The target is ATP synthase subunit delta from Chloroflexota.

Target sequence: MKAETSARDYASGFLAAAVEHWSQHLTVLADRLENDALLRPLSDQAQEFAGRNATLTGLLPTDFGKLEVDLLQVLLSRGDLSKLREVVAELNAILQRTVAGTQTVAVTSAQSLSESDRNALQDKFSAQFGAGLEFHYTEDPALLGGMIVRVGDKLIDTSVASRLSRMREQLAAAVR

Starting minibinder: SNKLTLEEAIELGNASSDFDLSRFYEALKGRESTREAKELEENFAKSMRAEMMERALALYAAQQ

The two are predicted to dock like this:
């Protein structure tokens, strides 16, 4: 059965695409500014903003948008261009925490989980990944036992089927 | 399927910019800004609102 697209799905995709786009652009500039000979004059608040801005503009790739330029001008005016990489990382972390407040934990188990089991999983993952996770439970007897948990890009696979598969591979390698 | 309505797209653009700007201004809280720096900060805020709205409306248009 195909799941319907929700408003949360649209919002998550919208934010992720925007953040990925900005992060890629701003990282290129952050990499260039690791050259202190470029960064130090731009961070020198004793020099006129207009001159520093002209220098910064000359360093920008041509495909930077107005929003990225305006952010950079804020950082330039405060002498904070040295923090650009941290700013990008914090923006992504803030967006991920907000999106992770709706982040899905997909639990596939061999058998139905009791309410006690679900509560224990929710407590454990909330402690590790923060509050506001949305848990989705699916049963798949092909696992034989255990579960597969997917949160973000992390996969935790404790299924019996996977353990048996790894044992067969180990036995096949040992027989040589 | 659950396509965005125009009203939902506008709300997405507004909510996204409001969230981002609240974090931005919180990071500036307690730090003094010159008048010129405040103008640049306001330019960034205007650009954020325009960019998020443009992206939200483009998403809506692509569904039509």
């Amino acid at each position: 059965m195909k799941a319907e697209t929700s408003a949360r799905d649209y919002a998550s995709g919208f934010l992720a695409a925007a953040v990925e786009h900005w992060s890629q652009h701003l990282t290129v500039l952050a990499d260039r500014l690791e050259n202190d000979a470029l960064l130090r004059p731009l961070s020198d608040q004793a020099q006129e903003f207009a001159g520093r801005n002209a220098t910064l503009t000359g360093l920008l790739p041509t495909d930077f948008g107005k929003l990225e330029v305006d952010l950079l001008q804020v950082l330039l005016s405060r002498g904070d261009l040295s923090k650009l990489r941290e700013v990008v990382a914090e923006l992504n972390a803030i967006l991920q925490r907000t999106v992770a407040g709706t982040q899905t934990v997909a639990v596939t188990s061999a058998q139905s989980l009791s309410e006690s089991d679900r509560n224990a999983l929710q407590d454990k993952f909330s402690a590790q990944f923060g509050a506001g996770l949305e848990f989705h439970y699916t049963e798949d007897p092909a696992l034989l036992g255990g579960m597969i948990v997917r949160v973000g890009d992390k996969l935790i696979d404790t299924s019996v089927a996977s353990r048996l598969s790894r044992m067969r591979e180990q036995l096949a390698a040992a027989v040589r | 399927s659950n396509k965005l309505t125009l009203e939902e797209a506008i709300e997405l653009g507004n909510a996204s910019s409001d969230f981002d700007l609240s974090r931005f201004y919180e990071a500036l809280k307690g730090r003094e800004s010159t008048r010129e720096a405040k103008e640049l900060e306001e330019n960034f805020a205007k650009s954020m609102r325009a960019e998020m709205m443009e992206r939200a409306l483009a998403l809506y248009a692509a569904q039509q």

All structures and binding outcomes described here came from a structure prediction model and were not measured.

The first design combined F24Y+R31K, in the binder's first helix and the loop after it. The starting sequence, which served as the baseline, had no reliable placement on the target, so neither old residue had known partners. The modelled interaction stayed about the same. The variant could not be placed reliably either, and these two conservative swaps were dropped.

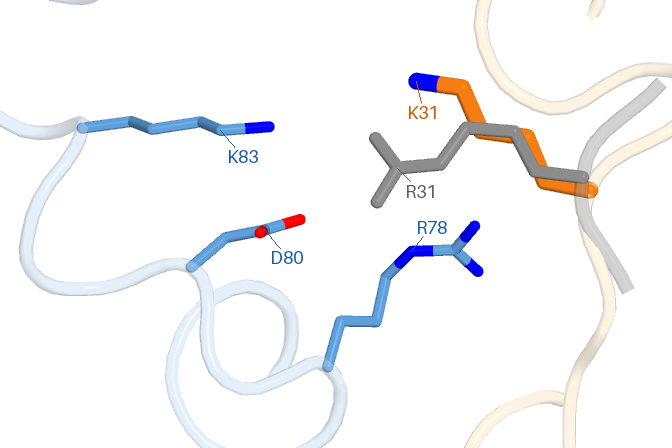
R31K beside target R78, D80 and K83, with the old side chain in gray, the new one in orange and target residues in blue. The close-ups each come from a single predicted structure, whose polar contacts are dashed; only those that persist from model to model count as bonds in the text.

Next came L12K, which put a positive charge in place of a first-helix leucine whose partners were still undefined. The modelled interaction got weaker. Losing a hydrophobic side chain may have mattered, but there was no dependable structure to check that against.

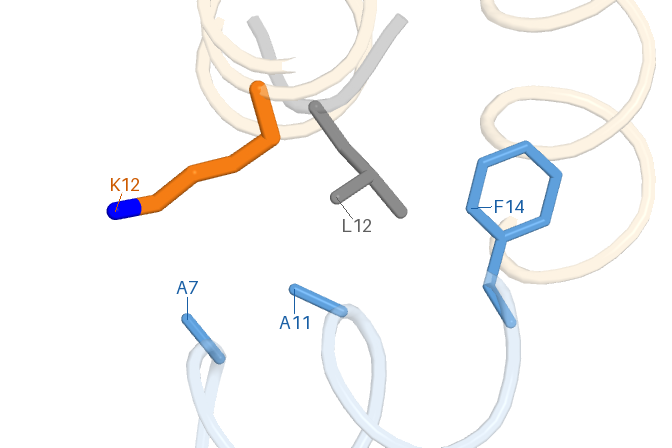
L12K with target A7, A11 and F14.

N2W+L40N changed an asparagine near the binder's N-terminus and a leucine in its second helix, neither with assignable contacts. Together they weakened the modelled interaction. The docking remained uncertain, and the effect of adding a bulky ring could not be separated from that of removing the leucine.

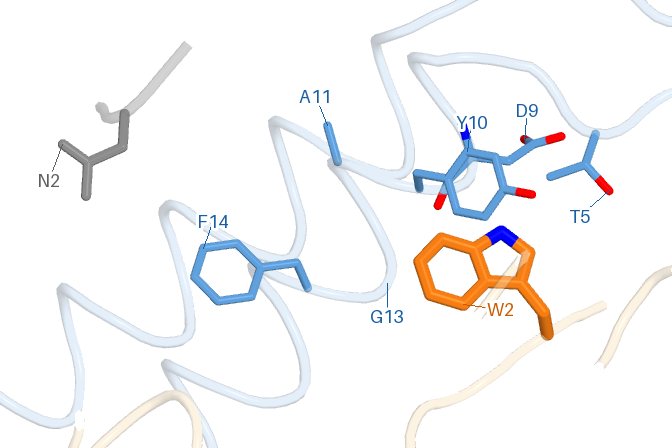
N2W near target T5, D9, Y10, A11, G13 and F14, with the old binder laid onto the new pose.

N2F+S16Y replaced two small polar residues of the still unplaced binder with aromatics. This made little difference to the modelled interaction. No clear binding mode emerged, and the starting sequence remained the baseline.

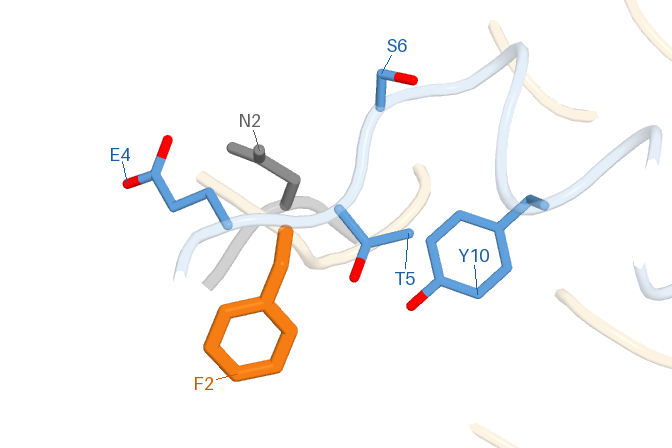
N2F with target E4, T5, S6 and Y10.

E51I exchanged a second-helix glutamate, with no established partner at this stage, for a branched hydrophobic residue. The result was a weaker modelled interaction, with no trustworthy contacts to explain it.

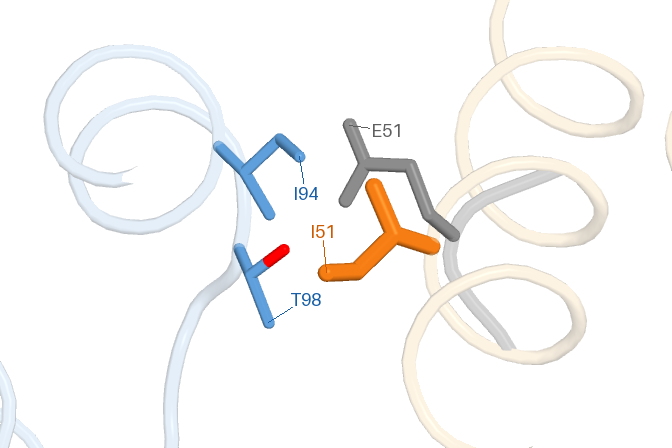
E51I near target I94 and T98, with the old binder superimposed on the new pose.

K3V+S47N altered the binder's N-terminal loop and second helix, where the old contacts were likewise unknown. The modelled interaction weakened, and the placement stayed unresolved. Asparagine is generally a poor helix former, though either swap could have been responsible.

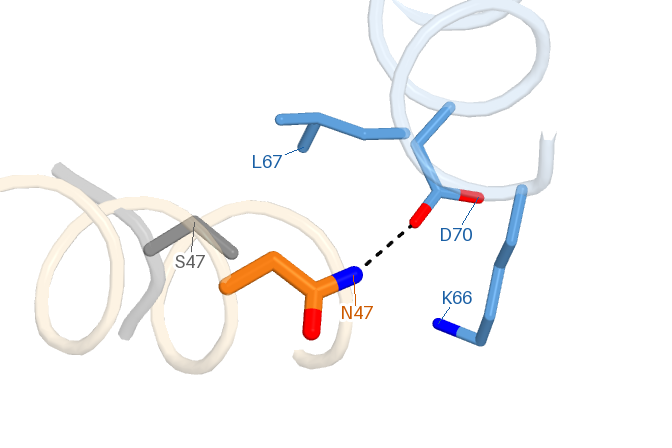
S47N near target K66, L67 and D70, with the old binder laid onto the new pose.

A37Q put a longer, polar side chain in place of a second-helix alanine that had no defined contacts. The modelled interaction got stronger, and the binder now settled into a credible pose. Its Q37 hydrogen-bonded to the backbone of target S77 and rested against target R78. Glutamine probably supplied both the reach and the amide that alanine lacked. This design became the baseline.

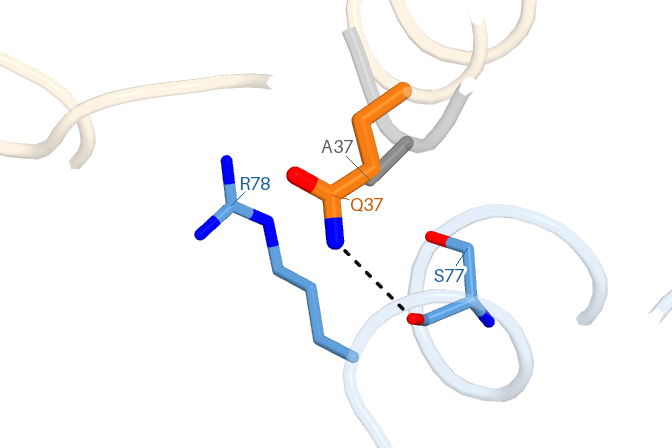
A37Q with target S77 and R78.

On that background, L12P replaced a leucine that lay against target A11 and F14. The modelled interaction became much weaker, and the binder lost its defined placement. Proline lacks the backbone NH needed within a helix, so it probably distorted the first helix while also removing hydrophobic contact. The earlier lysine result also fitted a preference for leucine here.

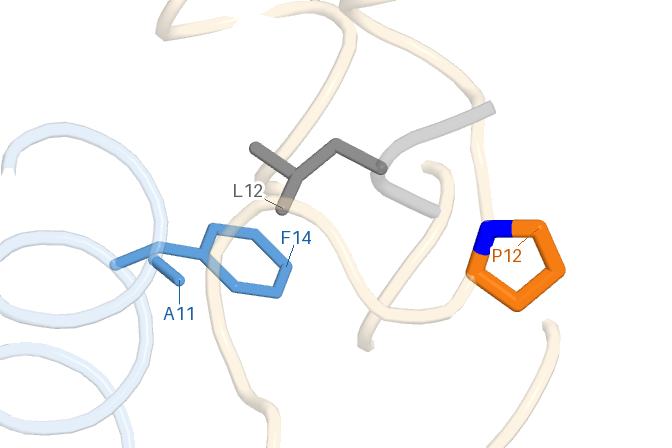
L12P beside target A11 and F14, with the variant laid onto the earlier design's pose.

F44Y added a hydroxyl to a second-helix ring that sat against target L67, D70 and L71. This strengthened the modelled interaction. Tyrosine kept the same neighbours, while farther along the helix binder E51 gained a hydrogen bond and packing with target W22. A ring with a polar tip may suit this patch of leucines and aspartate, and may have seated the helix better, although no hydrogen bond from the hydroxyl itself appeared. The baseline now carried A37Q+F44Y.

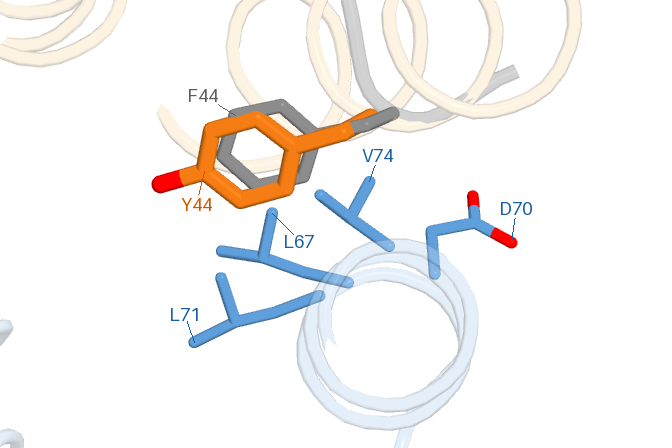
F44Y among target L67, D70, L71 and V74.

One helical turn along, M48L changed a methionine that touched both target W22 and L67. The modelled interaction came out weaker. Of those two, leucine reached only L67. Binder E51 also lost its hydrogen bond to target W22, binder N2 its backbone bond to target Y10, and binder Q37 its packing on target R78, although binder L59 gained contact with target Y10. Methionine's longer, flexible chain seemed better able to span the site.

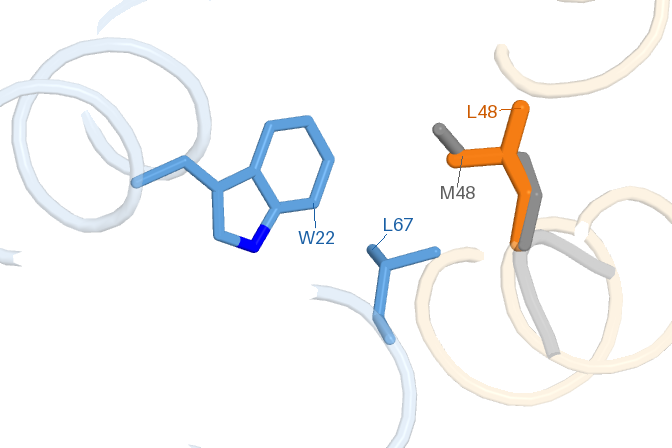
M48L with target W22 and L67.

F19D+L59A made one swap in each helix. Binder F19 had no consistent target partner, and L59 only grazed target Y10. The modelled interaction was far weaker, and no reliable pose remained. Those sparse contacts did not explain so large a loss. Removing two large hydrophobic side chains might have destabilized the binder itself, but neither swap was tried alone.

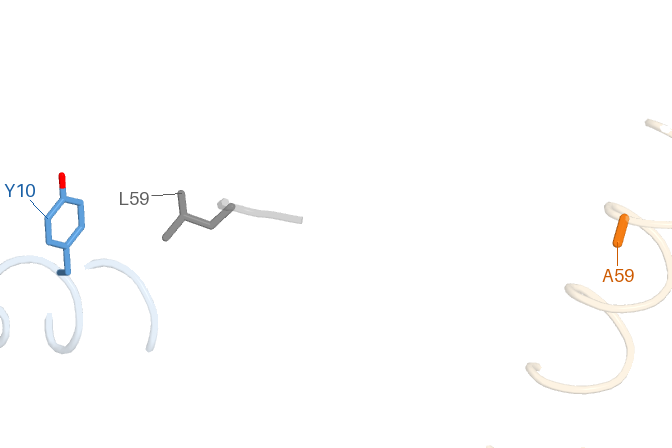
L59A beside target Y10, with the variant superimposed on the earlier design's pose.

K3R+Y44W replaced a loop lysine that brushed target Y10 and the tyrosine lying on target L67, D70 and L71. The pair made the modelled interaction weaker. Both new residues kept those partners, but the binder shifted. Its F24 came away from target V74, its Q37 stopped packing on target R78, and its E51 lost the hydrogen bond to target W22. The larger tryptophan ring was a plausible cause, though the arginine could have contributed.

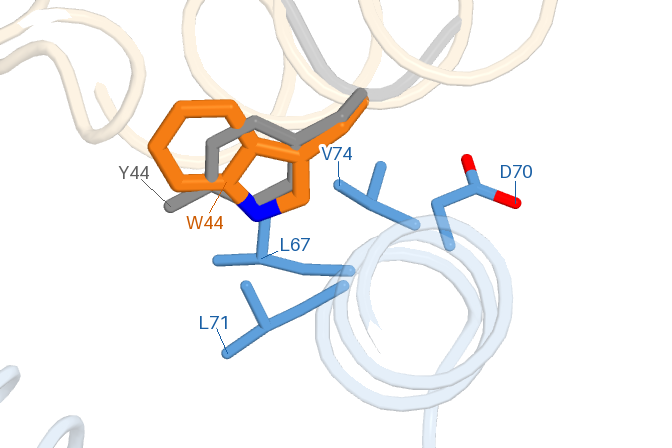
Y44W among target L67, D70, L71 and V74, with the old binder laid onto the new pose.

Y44H changed only that tyrosine, again at its contact with target L67, D70 and L71. The modelled interaction weakened sharply, and the binder could no longer be placed with confidence. Histidine is smaller and more polar than tyrosine or phenylalanine, and probably covered the two target leucines poorly.

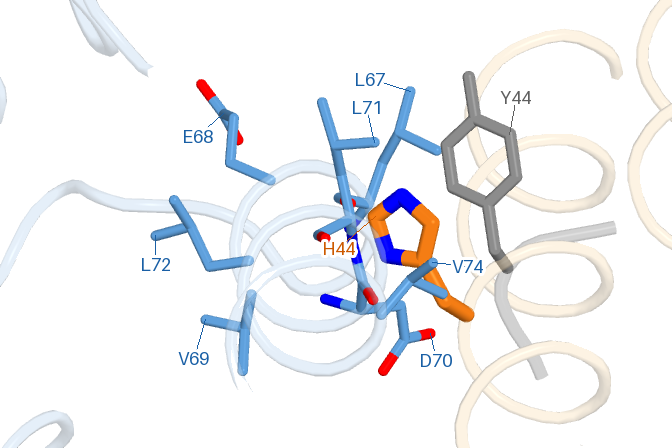
Y44H with target L67, E68, V69, D70, L71, L72 and V74, the variant laid onto the earlier design's pose.

R31Q removed a charge from the loop between the binder's helices, where arginine formed a salt bridge with target D80 but also lay near the positive target R78. The modelled interaction was essentially unchanged. Glutamine hydrogen-bonded to target R78, so a new bond and less repulsion may have offset the lost salt bridge. The baseline kept its arginine.

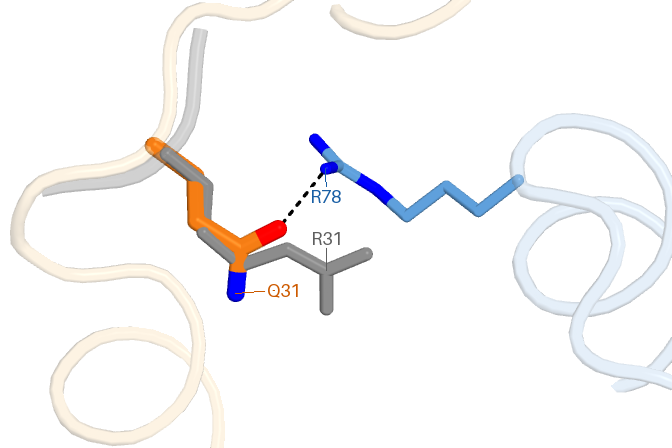
R31Q beside target R78, with the old binder superimposed on the new pose.

D20L+R23H changed two charged residues in the first helix. Binder D20 had no persistent contact, while R23 leaned on target I94 close to the like charge of target R97. The modelled interaction became much stronger. The new leucine packed against target L15 and W22, and histidine kept the I94 contact without the charge conflict. Elsewhere, binder N2 gained a hydrogen bond to target S6 and binder E8 packed against target L164 and R168, while binder L12 left target A11. Covering hydrophobic surface and relieving repulsion could both have helped, and the swaps entered the baseline together.

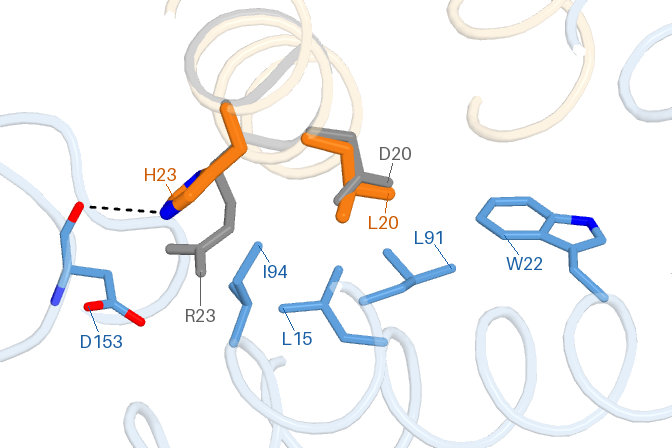
D20L+R23H with target L15, W22, L91, I94 and D153, the old binder laid onto the new pose.

N2I+M48Y involved two separate parts of the interface. Binder N2 hydrogen-bonded to target S6 and made backbone hydrogen bonds with target Y10 and R168, while binder M48 spanned target W22 and L67. A much weaker modelled interaction followed. Isoleucine made none of those bonds and lay against target E4 instead. Tyrosine kept methionine's partners, but binder L20 lost its packing on target W22 and binder S47 its packing on target L67, while binder L12 regained target A11. The cause could have been a loosened N-terminus, crowding around the new ring, or both.

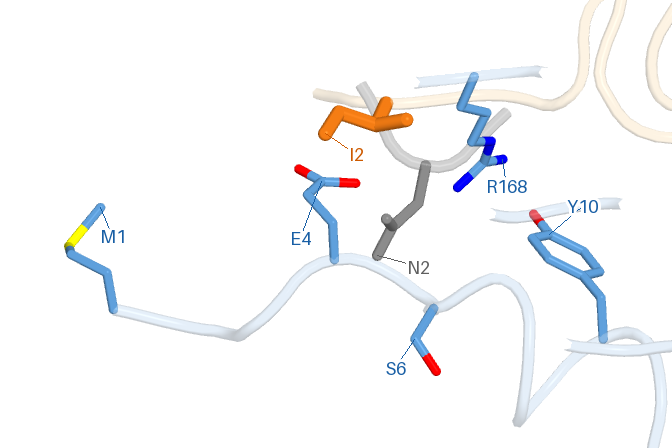
N2I with target M1, E4, S6, Y10 and R168.

Q37A restored the original alanine where glutamine bonded to the backbone of target S77 and touched target R78. The modelled interaction got weaker. Alanine made only glancing contact with S77. Binder E8 also lost its packing on target L164 and R168 and its salt bridge to the latter, although binder L12 picked up target A11. The glutamine's reach apparently still mattered in this background.

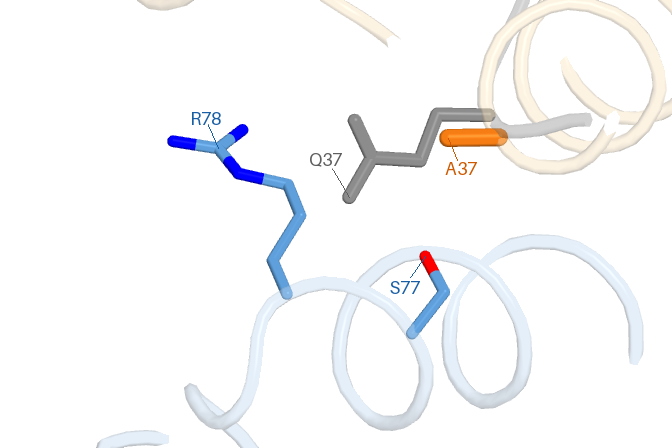
Q37A with target S77 and R78.

L20E+E32Q replaced the leucine resting on target L15 and W22, along with a loop glutamate that just reached target R78. The modelled interaction weakened greatly. Binder Q32 kept the same faint contact, whereas E20 only skimmed target L15, V19 and L91. Binder E8 again lost its packing and salt bridge around target L164 and R168, while binder L12 and F19 gained contact with target A11 and T98, respectively. A charge facing a hydrophobic patch was the likelier problem, consistent with the earlier aspartate at position 20, though that position was never changed alone.

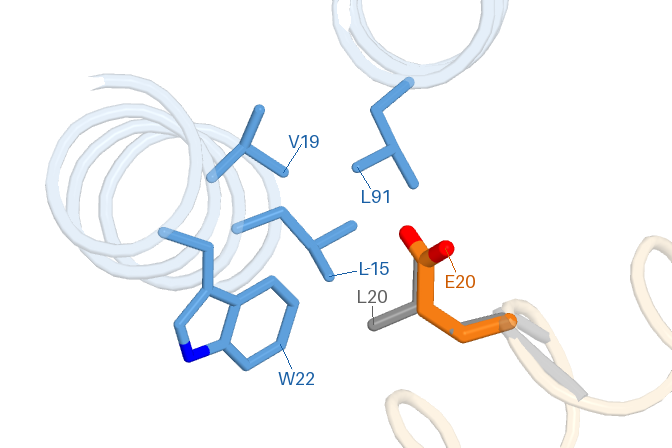
L20E among target L15, V19, W22 and L91.

The best design overall was therefore D20L+R23H+A37Q+F44Y, with a confidently predicted interface and a far stronger modelled interaction than the start.

Final sequence: SNKLTLEEAIELGNASSDFLLSHFYEALKGRESTREQKELEENYAKSMRAEMMERALALYAAQQ

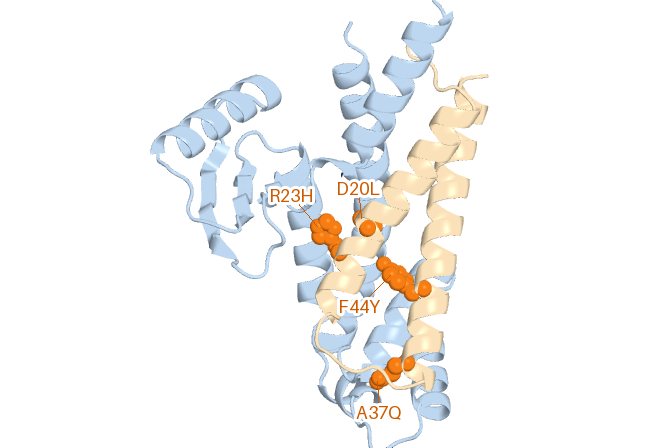
The whole final complex, with the target in pale blue, the binder in pale orange and the side chains that differ from the start as orange spheres.

For this target, the predictions favored well-fitted hydrophobic side chains over its L15, W22, L67 and L71. On the binder, that meant leucine at 20, flexible methionine at 48 and a six-membered aromatic ring at 44, preferably tyrosine. Binder L12 on target F14, and binder F19 on target L15, I94 and V160, extended that surface in the final model. Around it, the predictions favored glutamine at 37 to reach the backbone of target S77 and, alongside L20, histidine at 23 against target I94. The best design also kept hydrogen bonds from binder N2 to target S6 and binder E51 to target W22, plus salt bridges from acidic first-helix residues to target R163 and R168, though those acids were never varied. Binder position 31 accepted either arginine or glutamine.

Single swaps argued against proline or lysine at binder position 12, alanine at 37, histidine at 44, leucine at 48 and isoleucine at 51. Less certainly, because they came in pairs, the predictions also disfavored acids at 19 or 20, tryptophan at 44, tyrosine at 48, isoleucine at 2 and alanine at 59.